Target, a predicted RNA-binding protein of the YcfA/HicA-like family from the Terrabacteria group: MSPRQFPVCSGTDVVRALEKCGFEVVATRGSHCKLRQFAEDETRTVIVPLHDTLAVGTLASIVRQAGRTSERLRDLL

Starting nanobody, numbered sequentially along the chain: QVQLQESGGGLVQAGDSLRLSCAASGRTVSDLFVGWFRQAPGKEREFVAASGLHGTYGDSVKGRFTISRNNAKNTVYLQMNSLKPEDTAVYYCVAIYLEDDSEPTIPLEDLYWGQGTQVTVSS

The site is mostly β-strand, taking in target Glu24, Val26, Lys34 to Ala39 and Glu42 to Ile47, plus an acidic loop at Glu40 and Asp41. The binder approaches with all three CDRs and some framework. Every structure and binding outcome here is computed, not measured.

## Step 1: G55H

Relative to the starting design, G55H makes a much poorer predicted binder. Gly55 in CDR2 hydrogen-bonds through its backbone to target Glu24, and the histidine variant finds no reliable placement. The loop may need glycine's flexibility or small size here.

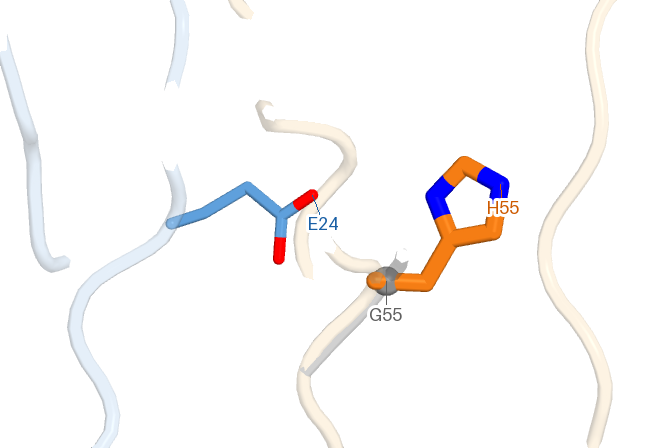
G55H overlaid on the earlier pose near Glu24, with the old side chain gray, the new one orange and target residues blue. Each close-up shows one of several predicted models, with close polar atoms joined by dashes; the text goes by what most predictions agree on, which may be fewer bonds.

## Step 2: Y97D

With Y97D, the modelled grip neither tightens nor loosens. Tyr97 in CDR3 only grazes target Arg36, while aspartate makes a backbone hydrogen bond to it. That bond needs no particular side chain, and the change is not kept.

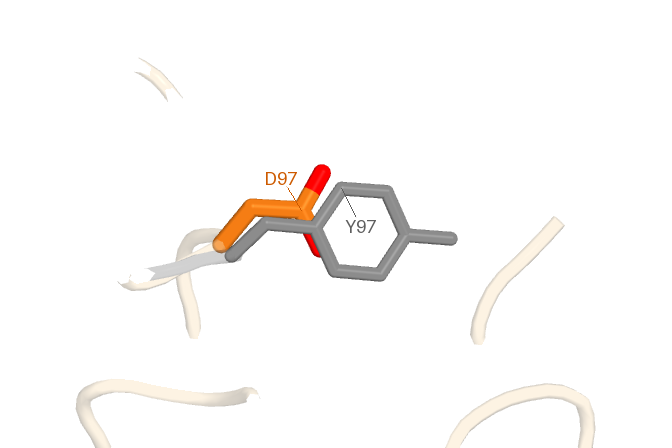
Y97D, with no target residue near enough to draw.

## Step 3: G35K

The G35K variant is predicted to engage the target far less strongly than the current lead. Gly35 in CDR1 lies just within reach of target Phe38. With lysine the docking becomes uncertain, probably because a long, charged side chain crowds the ring.

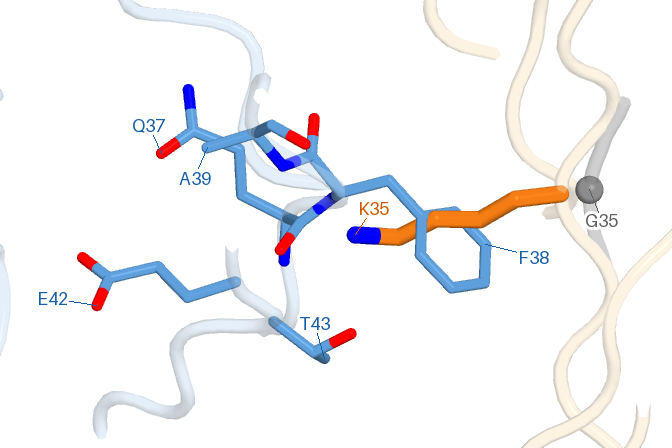
G35K overlaid on the earlier pose, with target Gln37, Phe38, Ala39, Glu42 and Thr43.

## Step 4: A50V

A50V badly undermines the computed interaction. Ala50 in CDR2 rests against target Phe38, and valine leaves no trustworthy pose. Both are hydrophobic, so the likely problem is room for two more methyl groups.

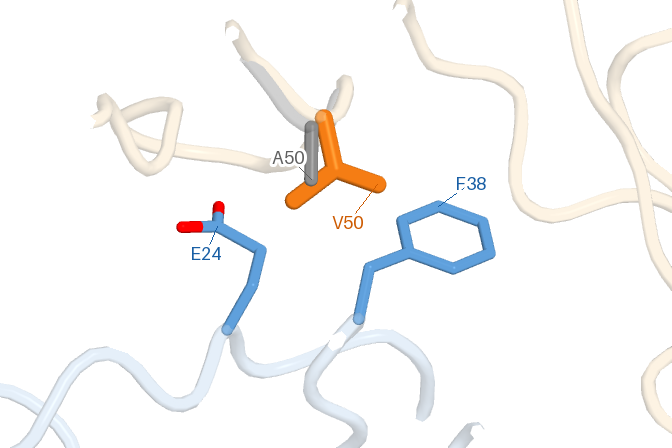
A50V overlaid on the earlier pose, beside target Glu24 and Phe38.

## Step 5: V94D

V94D makes the nanobody a far poorer binder in the model. Val94, at the base of CDR3, also lies against target Phe38, and the aspartate variant cannot be placed with confidence. Burying a carboxylate beside an aromatic ring is presumably costly.

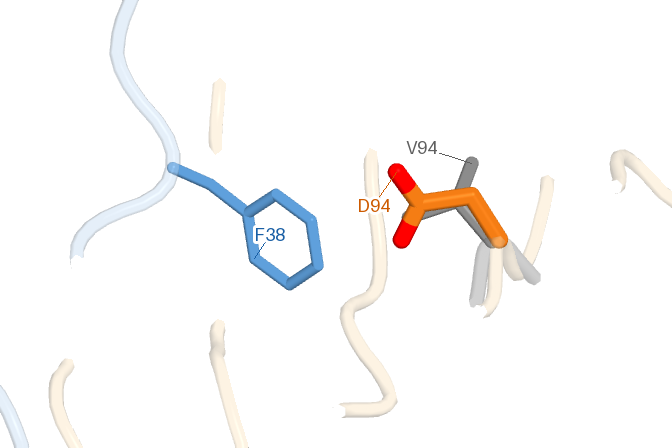
V94D overlaid on the earlier pose, next to target Phe38.

## Step 6: L111F

The predicted grip of the L111F variant loosens. Leu111 in CDR3 is another partner of target Phe38, and with phenylalanine the pose is doubtful. Aromatic pairs can be favorable, but this spot seems better shaped for leucine.

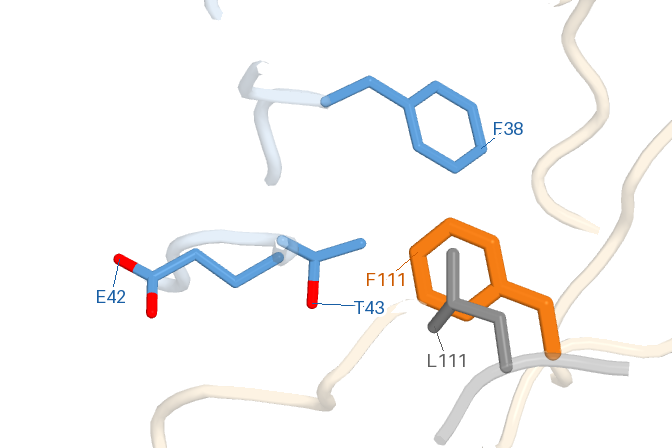
L111F with target Phe38, Glu42 and Thr43.

## Step 7: L98N

The L98N variant is expected to engage the target more strongly than the current lead. Leu98 in CDR3 touches target Val26 and makes backbone hydrogen bonds to target Lys34 and Arg36. Asparagine retains only the Val26 contact.

Elsewhere, binder Pro104 gains a backbone hydrogen bond to target Thr45, while binder His54 and Leu108 lose theirs to target Glu24 and Asp41. These contacts don't readily explain the gain, though a smaller, polar residue may let the loop settle differently. L98N is carried forward.

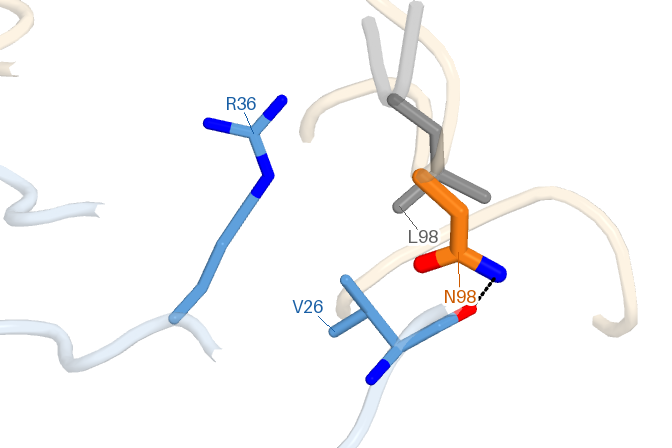
L98N beside target Val26 and Arg36.

## Step 8: V34I

V34I leaves the modelled interaction undisturbed. Valine and isoleucine at this CDR1 position both just brush target Phe38, so the extra carbon seems to add nothing. Val34 stays.

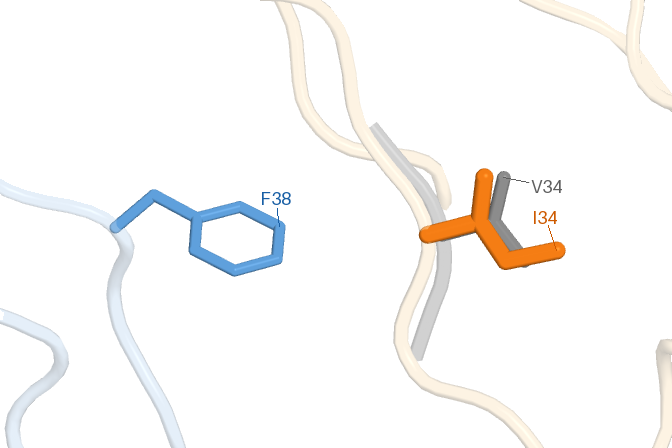
V34I near target Phe38.

## Step 9: F33V

Against the current lead, F33V gives a much poorer predicted binder. Phe33 in CDR1 spreads across target Glu24, Val26, Arg36, Gln37 and Phe38. The valine variant has no dependable pose, suggesting that a short side chain cannot replace the ring's broad, flat surface.

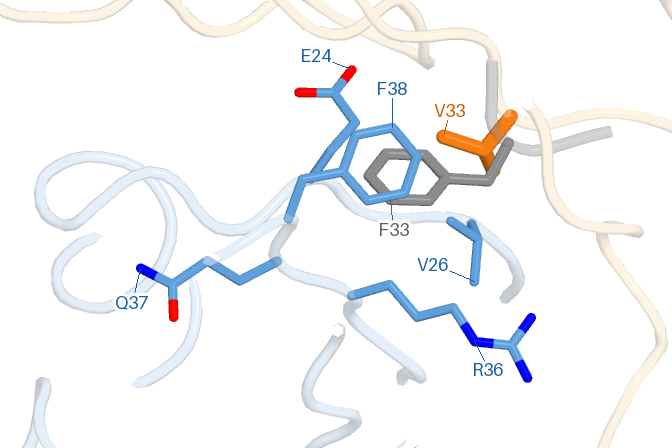
F33V with target Glu24, Val26, Arg36, Gln37 and Phe38.

## Step 10: A50Y

With A50Y, the computed grip loosens sharply. Alanine's contact with target Phe38 again gives way to an unresolved binding mode. Since both valine and tyrosine do this, the position appears to have little space beyond a methyl group.

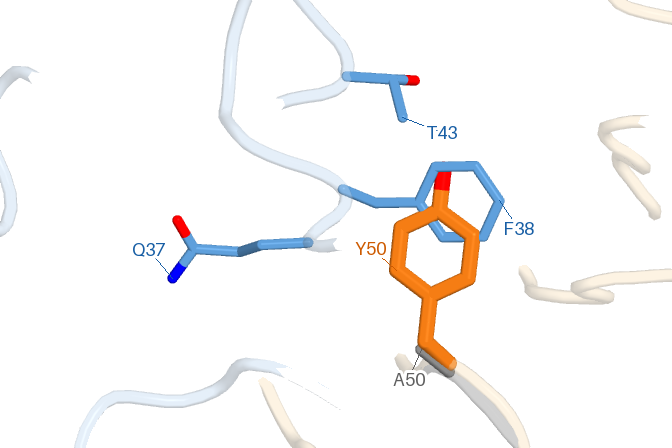
A50Y overlaid on the earlier pose, with target Gln37, Phe38 and Thr43.

## Step 11: L53R

The L53R variant engages the target more strongly than the current lead in the prediction. Arginine keeps this CDR2 position's backbone hydrogen bond to target Glu24. In CDR3, Glu99 picks up contact with target Ala27, and Asp100 trades a backbone hydrogen bond to target Arg36 for a salt bridge.

A positive charge plausibly suits the nearby target Glu19 and Glu24, although Arg53 forms no salt bridge in this model. L53R joins L98N in the lead.

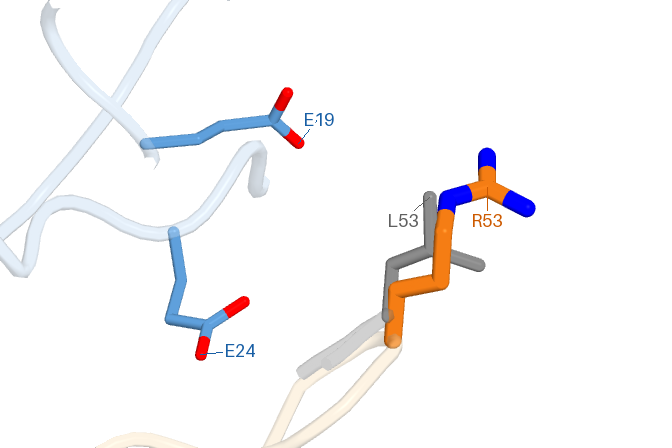
L53R near target Glu19 and Glu24.

## Step 12: G52A

G52A undermines the predicted interaction. Gly52 in CDR2 scarcely meets target Glu24, whereas alanine presses against both Glu24 and Val26. Binder Arg53 gains contact with target Val25, and binder His54 and Asn98 gain backbone hydrogen bonds to target Glu24 and Lys34.

However, the Glu99 contact and Asp100 salt bridge from the previous step disappear. Even a methyl group may shift how the binder sits, so added contacts need not help.

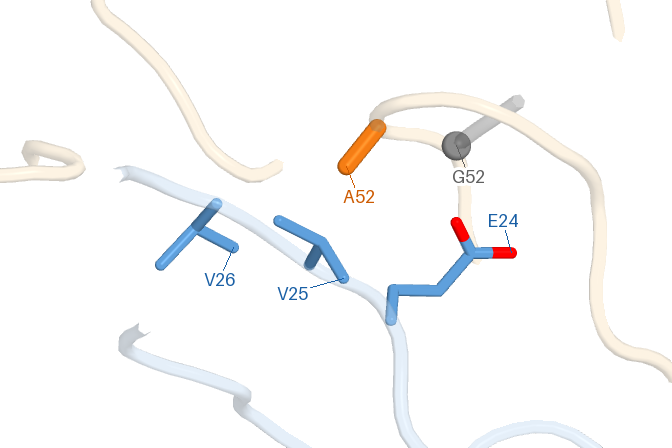
G52A beside target Glu24, Val25 and Val26.

## Step 13: D100S

D100S yields an equivalent binder by computation. In the lead, Asp100 in CDR3 forms salt bridges with target Lys34 and Arg36. Serine keeps the backbone hydrogen bond to Lys34 and hydrogen-bonds to Arg36, so a neutral polar group apparently suffices. Asp100 stays.

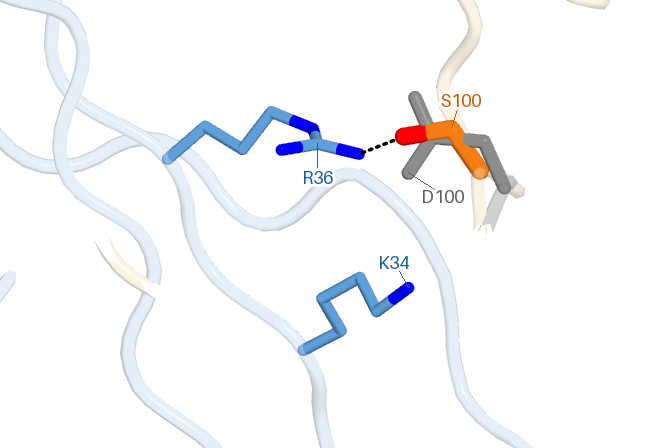
D100S with target Lys34 and Arg36.

## Step 14: I106V

The modelled grip of the I106V variant is essentially unchanged. Valine gives up this CDR3 residue's packing against target Thr43 but keeps the main-chain hydrogen bond to it, and binder Asn98 gains a backbone bond to target Lys34. The backbone pairing probably matters more than the missing carbon. Ile106 stays.

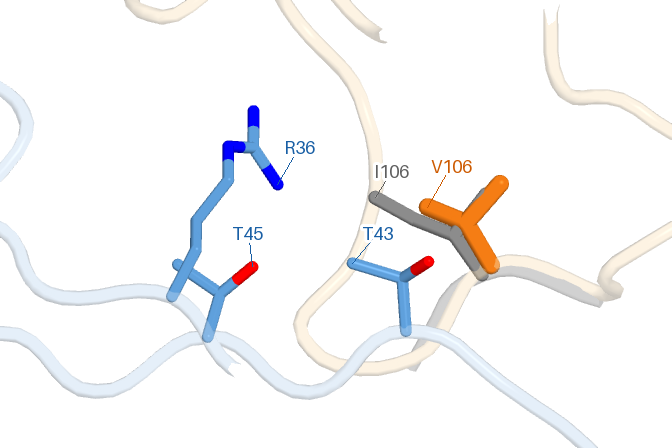
I106V with target Arg36, Thr43 and Thr45.

## Step 15: E103Y

The E103Y variant is predicted to engage the target more strongly than the current lead. Glu103 in CDR3 hardly reaches target Thr45, while tyrosine lies across Thr45, Ile47 and the helical Gln65. A ring likely covers this uncharged, partly hydrophobic patch better than a carboxylate can.

Binder Asn98 and Asp100 also gain backbone hydrogen bonds to target Lys34 and Arg36, respectively. Binder Thr56 loses its backbone bond to target Glu24, and binder Glu99 leaves target Ala27. E103Y is kept.

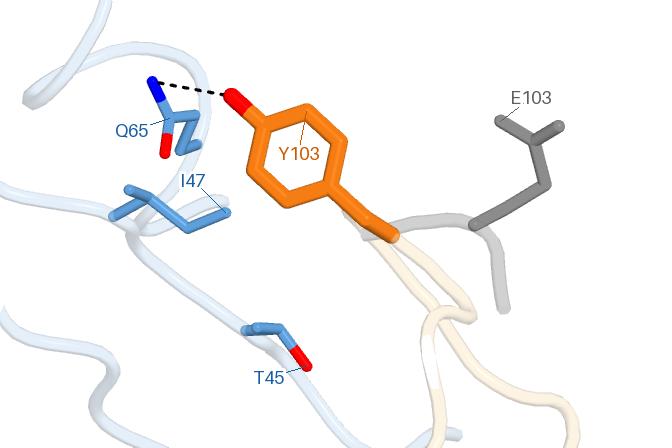
E103Y with target Thr45, Ile47 and Gln65.

## Step 16: G52D

G52D severely undermines the computed interaction. Glycine's light contact with target Glu24 is replaced by a complex too uncertain to interpret. Alanine also hurts here, which points to limited space or a need for glycine's flexibility, and repulsion from Glu24 may add to aspartate's penalty.

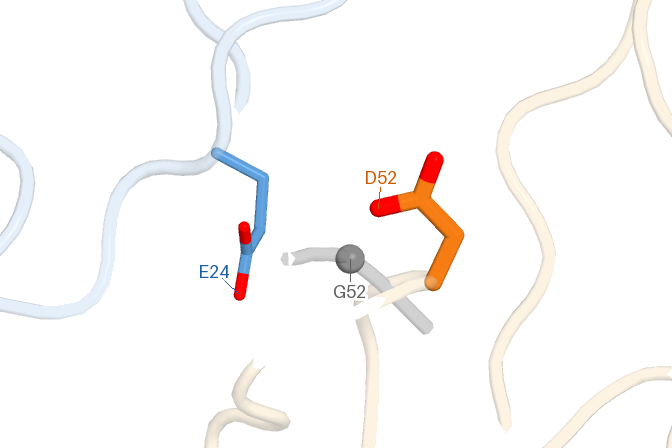
G52D overlaid on the earlier pose, near target Glu24.

## Step 17: E99D

Relative to the current lead, E99D is predicted to bind about equally well. Both acids sit at the fringe of CDR3's interface, just skimming target Lys34, so shortening the side chain seems to matter little. Glu99 stays.

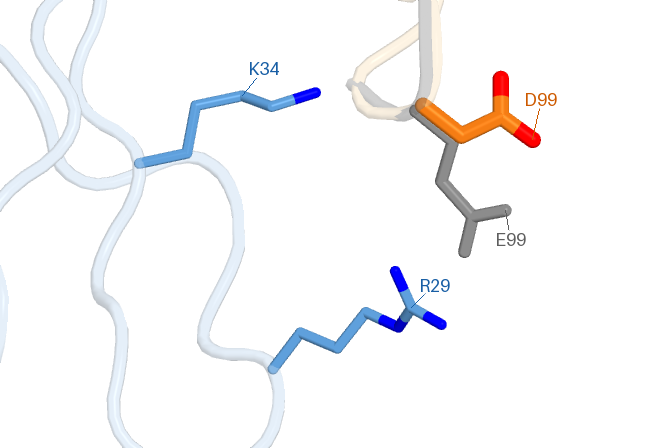
E99D near target Arg29 and Lys34.

## Step 18: S51Y

With S51Y, the expected grip is neither tighter nor looser. Both residues make only marginal contact with target Glu24, though binder Thr56 regains its backbone bond to that glutamate. This CDR2 side chain probably points away from the interface, leaving room for a ring. Ser51 stays.

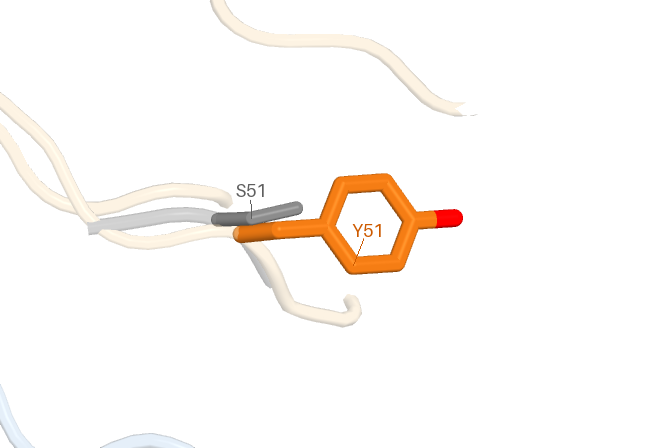
S51Y, with no target residue close enough to show.

## The final design

The best design overall combines L53R, L98N and E103Y: QVQLQESGGGLVQAGDSLRLSCAASGRTVSDLFVGWFRQAPGKEREFVAASGRHGTYGDSVKGRFTISRNNAKNTVYLQMNSLKPEDTAVYYCVAIYNEDDSYPTIPLEDLYWGQGTQVTVSS

Its predicted binding is far better than that of the starting nanobody, with moderate confidence in the interface. In this model, binder Arg53 also forms a salt bridge with target Glu19.

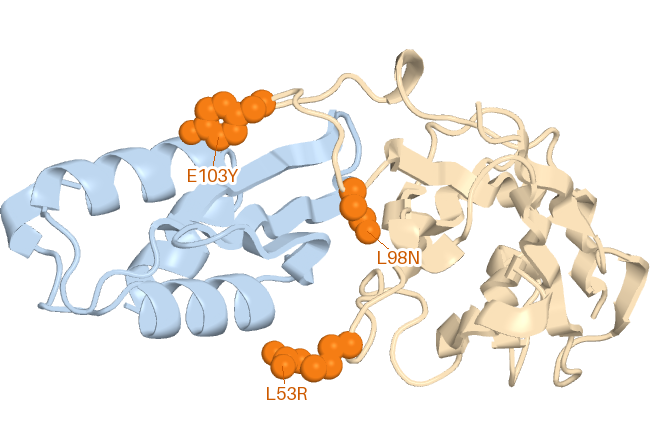
The final complex, with the target pale blue, the binder pale orange and the changed side chains as orange spheres.

## What this target wants

The predictions favor a snug hydrophobic pocket for target Phe38, lined by binder Phe33, Phe37, Phe47, Ala50, Val94 and Leu111. That means keeping the broad ring at 33, small residues at 35 and 50, and aliphatic ones at 94 and 111. Avoid adding bulk or charge there.

In CDR2, they favor glycine at 52 and 55 beside target Glu24, and arginine at 53 near target Glu19. In CDR3, they favor asparagine over leucine at 98, a polar residue at 100 facing target Lys34 and Arg36, and tyrosine at 103 over target Thr45, Ile47 and Gln65. Binder Pro104 and Ile106 pair backbone to backbone with target Thr45 and Thr43, which looks worth preserving. Binder positions 34, 51, 97, 99 and 106 tolerate the substitutions tried, with no predicted gain.